Refining a nanobody against a Clostridium metallo-endopeptidase

The starting design was a nanobody that sat against an ImmA/IrrE family metallo-endopeptidase from Clostridium. CDR2 lay on the target's strands, CDR3 spanned strands and helices, and CDR1 and the framework met a helix near the C-terminus. All structures and binding effects described here were computed, not measured.

Target sequence: MNNADVYNNIEDFKKRMKKEFVNINVENGIEIIKALRSKDNILVLEFPNKIGISGITQIKKDRNKDYICIYVNTNEPIGRRNFSFLHEIYHVFYEKSNRGYSLKRYFKTDDIEKRAEIFASNILIPRDKLLIELKRHGCKKGKAITMDKIFKLQIKFKASFQAIACSIESLNKDSRYNERYQKYIPNIEANIRRYYQKWDDLEEKTLFDNKNNNLNSIKPEYIFPEKFKEDIYKNFKCGRISKNDILSIYDFFGEELK

Starting nanobody: QLQLVESGGGLVQAGGSMRLSCAASGFIEGFILGWHRQAPGKQRELVAKIFEEVTNYDDSVKGRFTISRDNTKNTVYLQMNSLKVEDTAVYYCAALDLLSRFLTLYWGQGTQVTVSS

Folding the sequences together gives this model.
Amino acid sequence: MNNADVYNNIEDFKKRMKKEFVNINVENGIEIIKALRSKDNILVLEFPNKIGISGITQIKKDRNKDYICIYVNTNEPIGRRNFSFLHEIYHVFYEKSNRGYSLKRYFKTDDIEKRAEIFASNILIPRDKLLIELKRHGCKKGKAITMDKIFKLQIKFKASFQAIACSIESLNKDSRYNERYQKYIPNIEANIRRYYQKWDDLEEKTLFDNKNNNLNSIKPEYIFPEKFKEDIYKNFKCGRISKNDILSIYDFFGEELK
Amino acid sequence: QLQLVESGGGLVQAGGSMRLSCAASGFIEGFILGWHRQAPGKQRELVAKIFEEVTNYDDSVKGRFTISRDNTKNTVYLQMNSLKVEDTAVYYCAALDLLSRFLTLYWGQGTQVTVSS
């Protein structure tokens, strides 16, 4: 499969979402994320790691229904969590990861991981809407996009820097858009290099941090899955699990009972 | 259903090393696996956990303990280095099934680790 084939997967995915969810706006990536996170067969784990894994997908196939667990690293910018979730959704529906996990794009090239990134960026940040915003903000070919404009795009799409960068790169590499809309598609390469270079990170993170935009902030969190609270309540009330079992489950997620 | 059997505990001098093993009776993919310990008179506490390649450690053991797994053997390991007297406890292997809706938590019977000064 080549990178052009992922656009067929994007359209197929939108058809699937329309079939499964009544009245869903498939041009709204946040609405898609919320709908998927609400499914009773998808569990999302959100806790930090320092080894650079952004996401993991595990699937248990059953005769009637697949059960899906998606891990998203919380030791990454807050805005990246939506992108990382959609990246792993690509692995659920279209192509398994070669390694069984997903790394930051910046240092490694893997064709399946590249397609998952194109998928995630295009669901979160639809190309036609991005082009409208680039034109609205006066972006031009041959000009580097300013950080202020990147922050405005992040807020508009509720996306991380990486999601915006991947989306702009996608437009530059798509011959259909590059020829006709080339005059609005800016250069983002310098900002990508600055963001992903191995600098001692405090100064770099301050550069990309903004009072009105916490999407680039890193707040490592153990987010207890809300579905667990419902399941724990039911299981405790009917005697399937003990109070000590509950304490141990919370402990696995870095949560203490008080 | 899933059964966990710990091995590898025993007596060791402070500063020494020990490796615990936990053999599972079935496939461990899709579980969060962990090692807990319970010292005399204290509550059971999580020491280390692993989900696929992602590991987390209690601050008291960071840099000294390493959790790992071998899916072909359905086994979880805890390598313990630079052991301290305060590491003395019964160590329990635990597995939390994430791919069922019942949040089933399986425990081993425990293995004693005693660190002498």

Numbering runs sequentially along each chain, not by an antibody scheme, and mutated residues always belong to the nanobody.

The first variant was I32T/R101K. Ile32 had rested on target Phe252 and Phe253, while Arg101 only grazed target Asp40, Asp231 and Asn235. Predicted affinity decreased sharply, and no reliable binding pose emerged. Threonine may have been too small and polar for the aromatic pair, though the mutations were not tested separately.

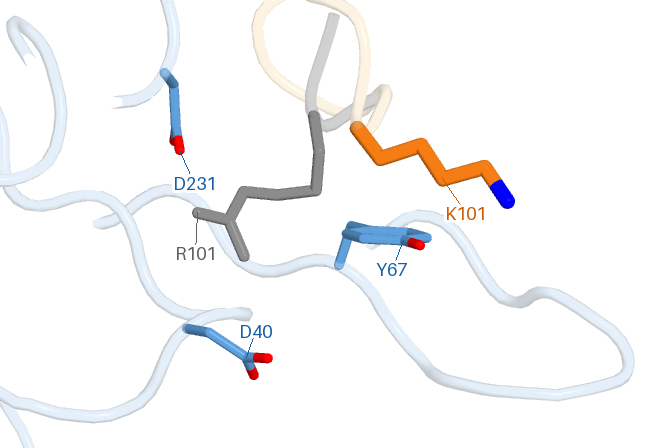
R101K near target Asp40, Tyr67 and Asp231, with the old side chain gray, the new one orange and target residues blue. These views use one predicted model apiece and draw its polar contacts as dashes; a bond that most other predictions lack is treated as absent in the text.

In N56M/R101K, the same lysine accompanied a change at Asn56, which had hydrogen-bonded to the backbone of target Pro48. Predicted binding was about the same. Met56 touched target Phe47 and Tyr222, and Lys101 reached target Tyr67. Tolerance of lysine here pointed to I32T as the likelier cause of the previous loss.

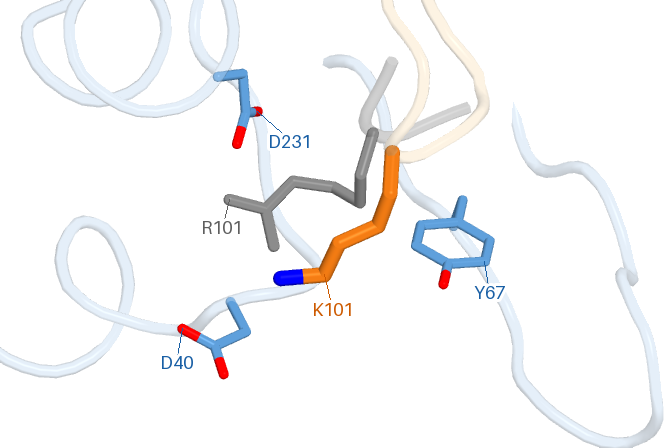
R101K beside target Asp40, Tyr67 and Asp231.

Next came L33Y/K49Y/V54I/L98E. Leu33 had skimmed target Phe252, Lys49 had bonded to its backbone, Val54 had touched target Phe47 and Tyr71, and Leu98 had nestled among target Leu43, Leu45, Cys69 and Phe228. The variant was predicted to bind far worse and could not be placed with confidence. A charged glutamate in that hydrophobic pocket was one plausible cause.

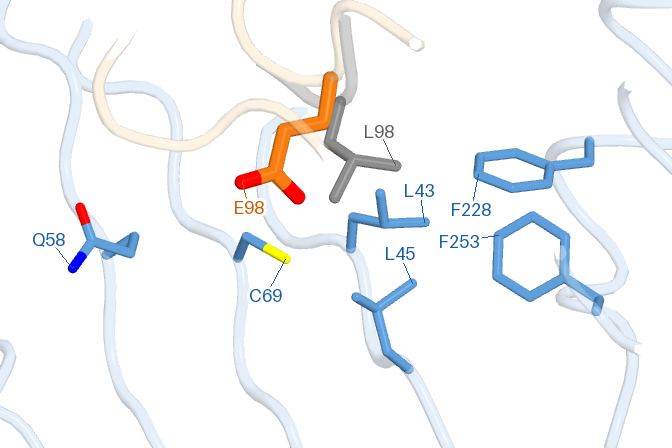
L98E overlaid on the earlier pose, with target Leu43, Leu45, Cys69 and Phe228.

E53Q/N56F/L99I/F102Y altered residues that had contacted, respectively, target Ile53 and Tyr101; Pro48; Lys60 and Tyr67 through Cys69; and Asn235 and Arg240. Predicted affinity hardly moved. Phe56 met target Tyr222 and Tyr102 kept its predecessor's partners, while Gln53 and Ile99 each lost some. These positions appeared forgiving.

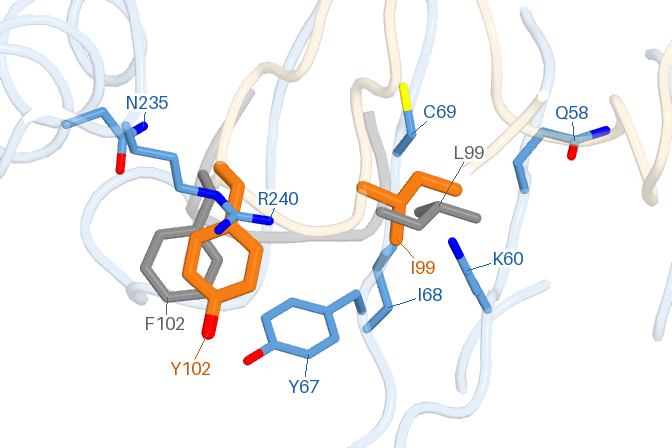
L99I and F102Y with target Lys60, Tyr67, Asn235 and Arg240.

G34T/F51I/E52D/F102G followed. Gly34 had lain near target Phe252, Phe51 had covered target Leu45, Ile56, Cys69 and Tyr71, Glu52 had hydrogen-bonded to target Gln58, and Phe102 had leaned on target Arg240. The set was predicted to weaken binding greatly, leaving no dependable pose. Removing two rings or crowding position 34 might have been responsible.

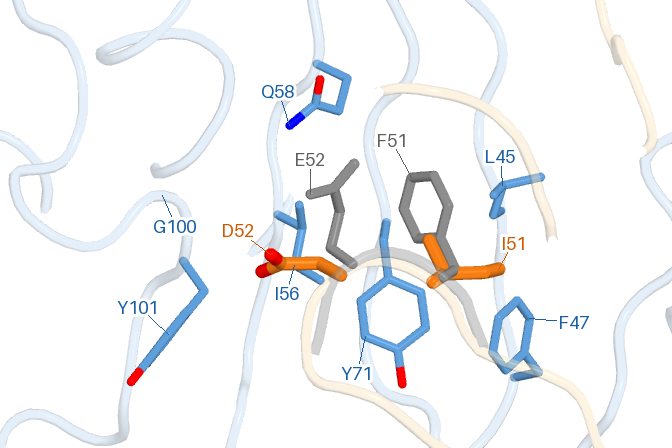
F51I and E52D overlaid on the earlier pose, with target Leu45, Ile56, Gln58 and Tyr71.

G30N/I32Y/E52V/F102Y changed Gly30, which had brushed target Gln58, along with Ile32 on the target's aromatic pair, Glu52 on its Ile56 and Gln58, and Phe102 on its Arg240. This variant was predicted to bind better and became the working design. Tyr32 contacted target Phe47 and Phe252 and hydrogen-bonded to the latter's backbone, while Val52 retained the packing at its position. A ring that also offers a hydroxyl, and a nonpolar partner for target Ile56, may both have helped.

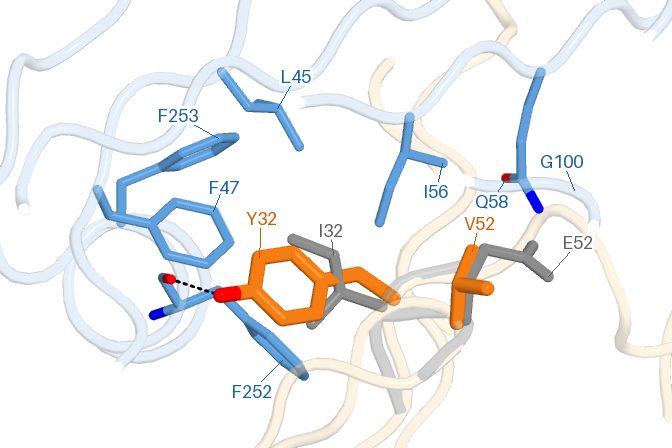
I32Y and E52V with target Phe47, Ile56, Gln58 and Phe252.

On that background came L96F/L99F/R101E/L103I. Leu96 had touched target Ile249, Phe252 and Phe253, Leu99 the target's strands, and Leu103 target Phe228 and Ile232, with Arg101 near target Asp231. Predicted affinity decreased. Phe99 and Ile103 broadened their contacts, but Phe96 traded target Phe252 for Phe228, and nanobody Tyr102 lost its backbone bond to target Asn235. Extra bulk, or repulsion between Glu101 and target Asp231, may have shifted the loop.

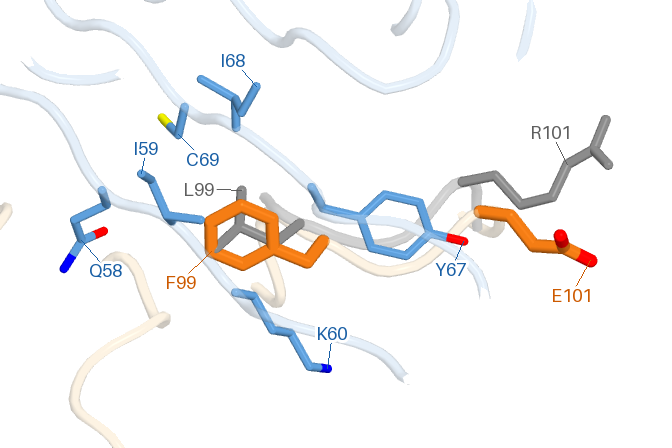
L99F and R101E with target Gln58, Lys60, Tyr67 and Cys69.

F51L/V54I involved two CDR2 residues that had shared target Tyr71, with Phe51 also on target Leu45, Ile56, Gln58 and Cys69, and Val54 on target Phe47 and Asn49. The pair was predicted to strengthen binding and was carried forward. Leu51 lay against target Phe47, Ile56 and Tyr71, and Ile54 extended to target Ile53 and Ile56. Shrinking one hydrophobic side chain while enlarging its neighbor probably improved their joint fit.

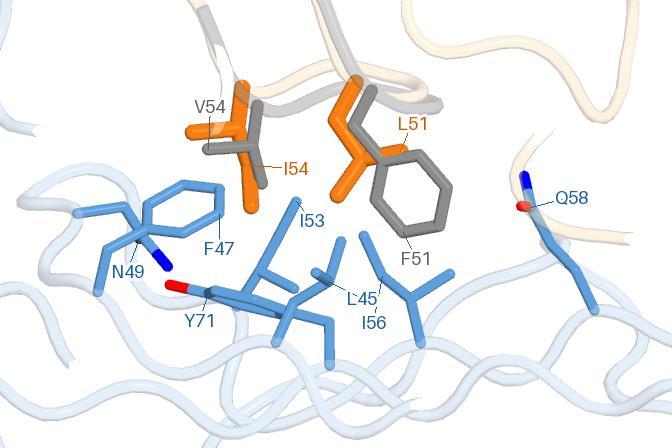
F51L and V54I with target Phe47, Ile53, Ile56 and Tyr71.

The next variant was I54Y/N56A/D58V/L96M. Ile54 had sat against target Ile56 and Tyr71, Asn56 had hydrogen-bonded to target Tyr222, Asp58 had formed a salt bridge with target Lys258, and Leu96 had touched the aromatic pair. Predicted affinity fell steeply. No trustworthy pose was available to explain why, though tyrosine may have been too large and two polar links were removed.

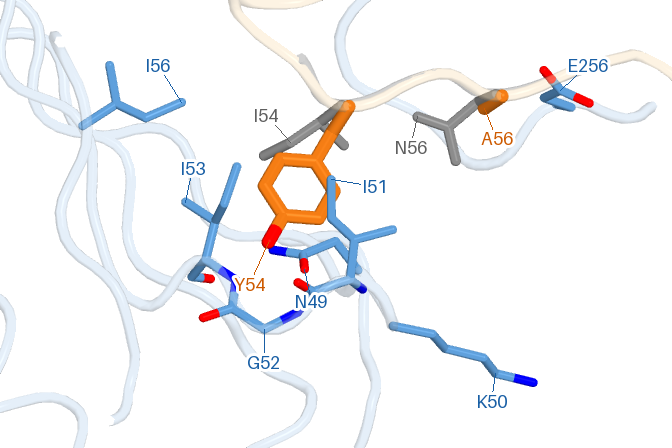
I54Y and N56A overlaid on the earlier pose, with target Asn49, Ile53, Ile56 and Glu256.

Y57V/D58R/L98F replaced Tyr57, which had no lasting target contact, the salt-bridging Asp58, and Leu98 on target Leu43, Leu45 and Cys69. Predicted affinity increased, and all three joined the working design. Phe98 kept those partners and added target Phe253, Arg58 lay along target Lys258, and nanobody His36 gained a hydrogen bond to target Ser248. Fuller occupation of the hydrophobic pocket was a reasonable, unproven explanation.

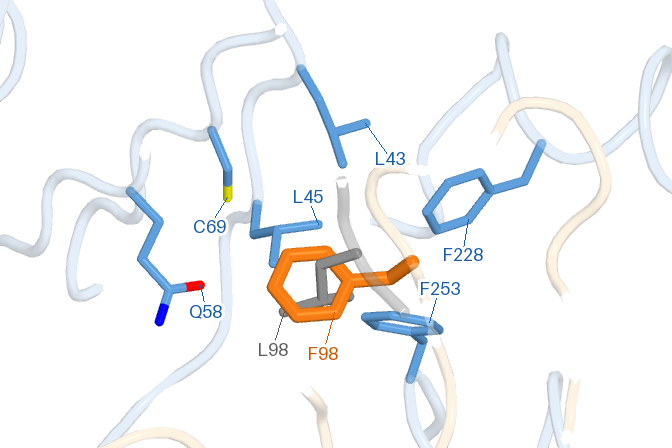
L98F among target Leu43, Leu45, Cys69 and Phe253.

Then came E29R/K49F/F98S. The Glu29 backbone had bonded to target Gln58, Lys49 had bonded to the backbone of target Asp251 and Phe252, and Phe98 had occupied the pocket. Binding was predicted to be much weaker. Arg29 made no stable contact, Phe49 found aromatic neighbors but lost the hydrogen bonds, and Ser98 scarcely reached the pocket walls. The losses at 49 and 98 both seemed likely contributors.

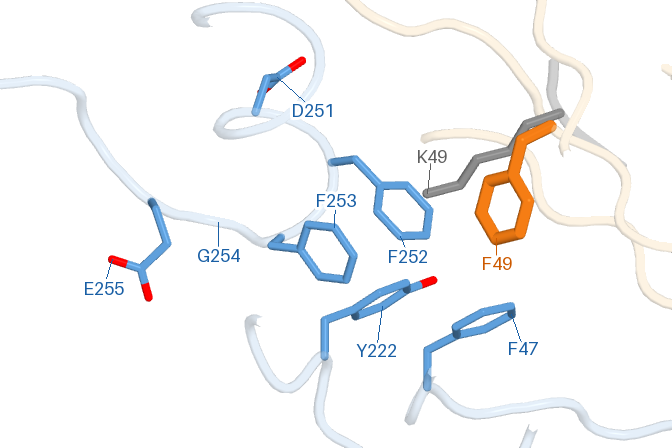
K49F with target Phe47, Tyr222, Asp251 and Phe252.

N30G/V52R exchanged Asn30, which had hydrogen-bonded to target Gln58 and the Ile59 backbone, and Val52, which had rested on target Ile56. The variant was predicted to bind far worse. Gly30 lost those bonds, Arg52 stretched to target Gly100 and Tyr101, and nanobody Leu51 and Ile54 changed partners. The long, charged arginine may have disturbed CDR2 packing.

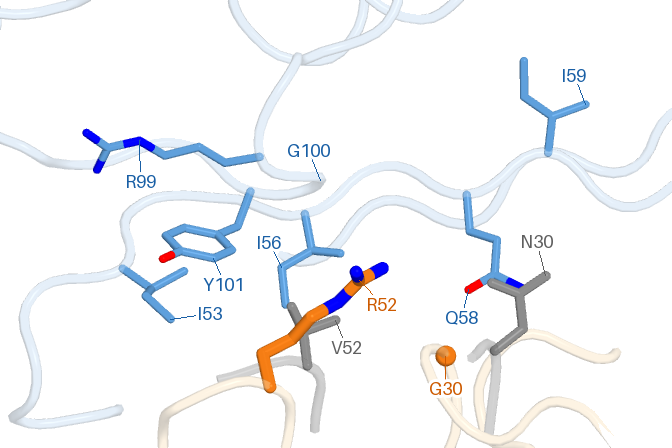
N30G and V52R with target Ile56, Gln58, Ile59 and Tyr101.

In L33V/E53D, the outgoing Leu33 had only grazed target Phe252, and Glu53 had leaned on target Tyr101. Predicted binding was essentially unchanged. Both shorter side chains made just glancing contact, suggesting that neither position bore much load.

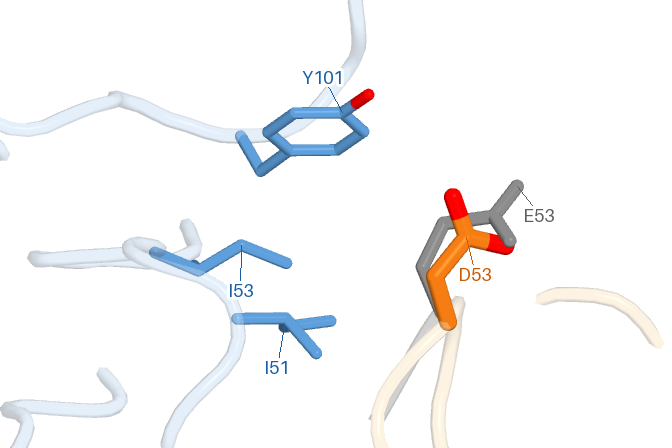
E53D near target Ile51, Ile53 and Tyr101.

N30G/L99R/Y102E again removed the hydrogen-bonding Asn30, together with Leu99 on target Lys60 and Cys69 and Tyr102 on target Arg240. Predicted affinity stayed about level. Arg99 sat near the like-charged target Lys60, and Glu102 kept the backbone bond to target Asn235. Since Gly30 was tolerated here, V52R became the stronger suspect in the earlier pairing.

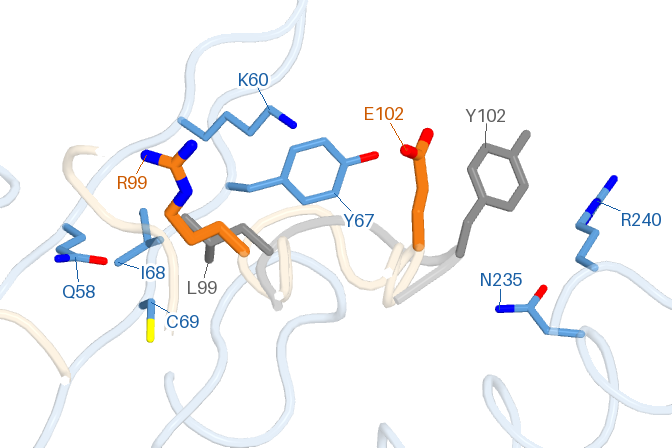
L99R and Y102E with target Lys60, Asn235 and Arg240.

L99M/S100T/R101S/L103M reworked CDR3. Leu99 and, faintly, Ser100 had touched target Lys60, Arg101 had formed a salt bridge with target Asp231, and Leu103 had met target Phe228 and Ile232. The variant was predicted to bind about as well as the working design. Both methionines spread over more surface, perhaps offsetting the lost salt bridge, while Ser101 preserved a backbone bond to target Asn235.

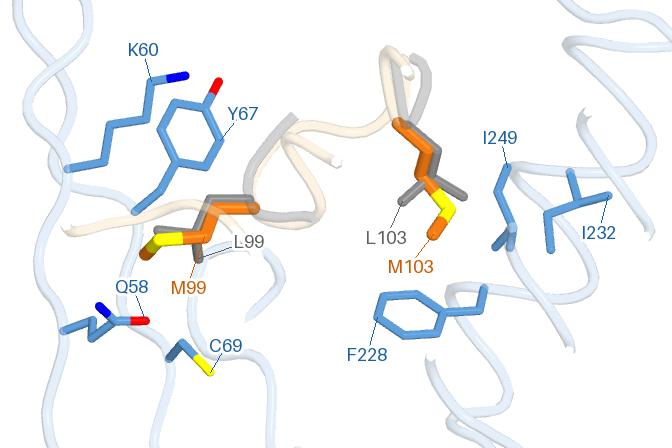
L99M and L103M with target Lys60, Cys69, Phe228 and Ile249.

The best design overall carried G30N/I32Y/F51L/E52V/V54I/Y57V/D58R/L98F/F102Y. It was predicted to bind far better than the start, with a confidently modelled interface.

Final nanobody: QLQLVESGGGLVQAGGSMRLSCAASGFIENFYLGWHRQAPGKQRELVAKILVEITNVRDSVKGRFTISRDNTKNTVYLQMNSLKVEDTAVYYCAALDFLSRYLTLYWGQGTQVTVSS

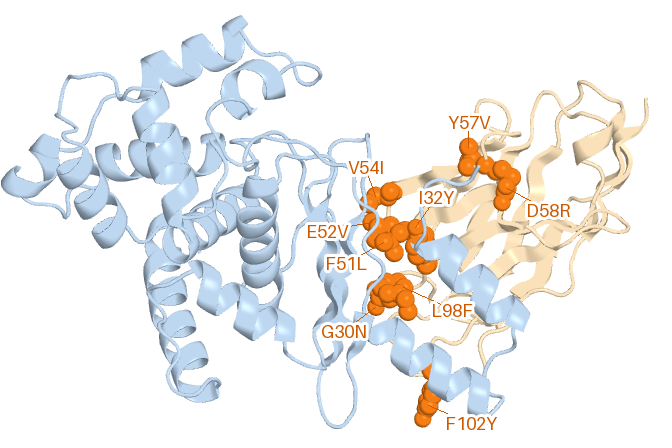
The final complex, with the target pale blue, the nanobody pale orange and side chains that differ from the start as orange spheres.

The predictions favored a binder that covers two hydrophobic areas, although mutations always came in groups, so individual roles remain inferences. Around target Phe252 and Phe253, they favored nanobody Tyr32, Lys49 and Leu96, combining nonpolar packing with hydrogen bonds to the target backbone. On the target's strands, they favored nanobody Phe98 in the pocket lined by target Leu43, Leu45 and Cys69, and the aliphatic Leu51, Val52 and Ile54 over target Phe47, Ile56 and Tyr71.

Nanobody positions 53, 56 and 99 through 103 accepted several substitutions, with backbone bonding to target Asn235 apparently mattering more than a particular side chain. The changes to avoid, each seen in variants with much weaker predicted binding, were small polar residues at 32 or 98, an acid at 98, aromatics at 49, arginine at 52 and tyrosine at 54.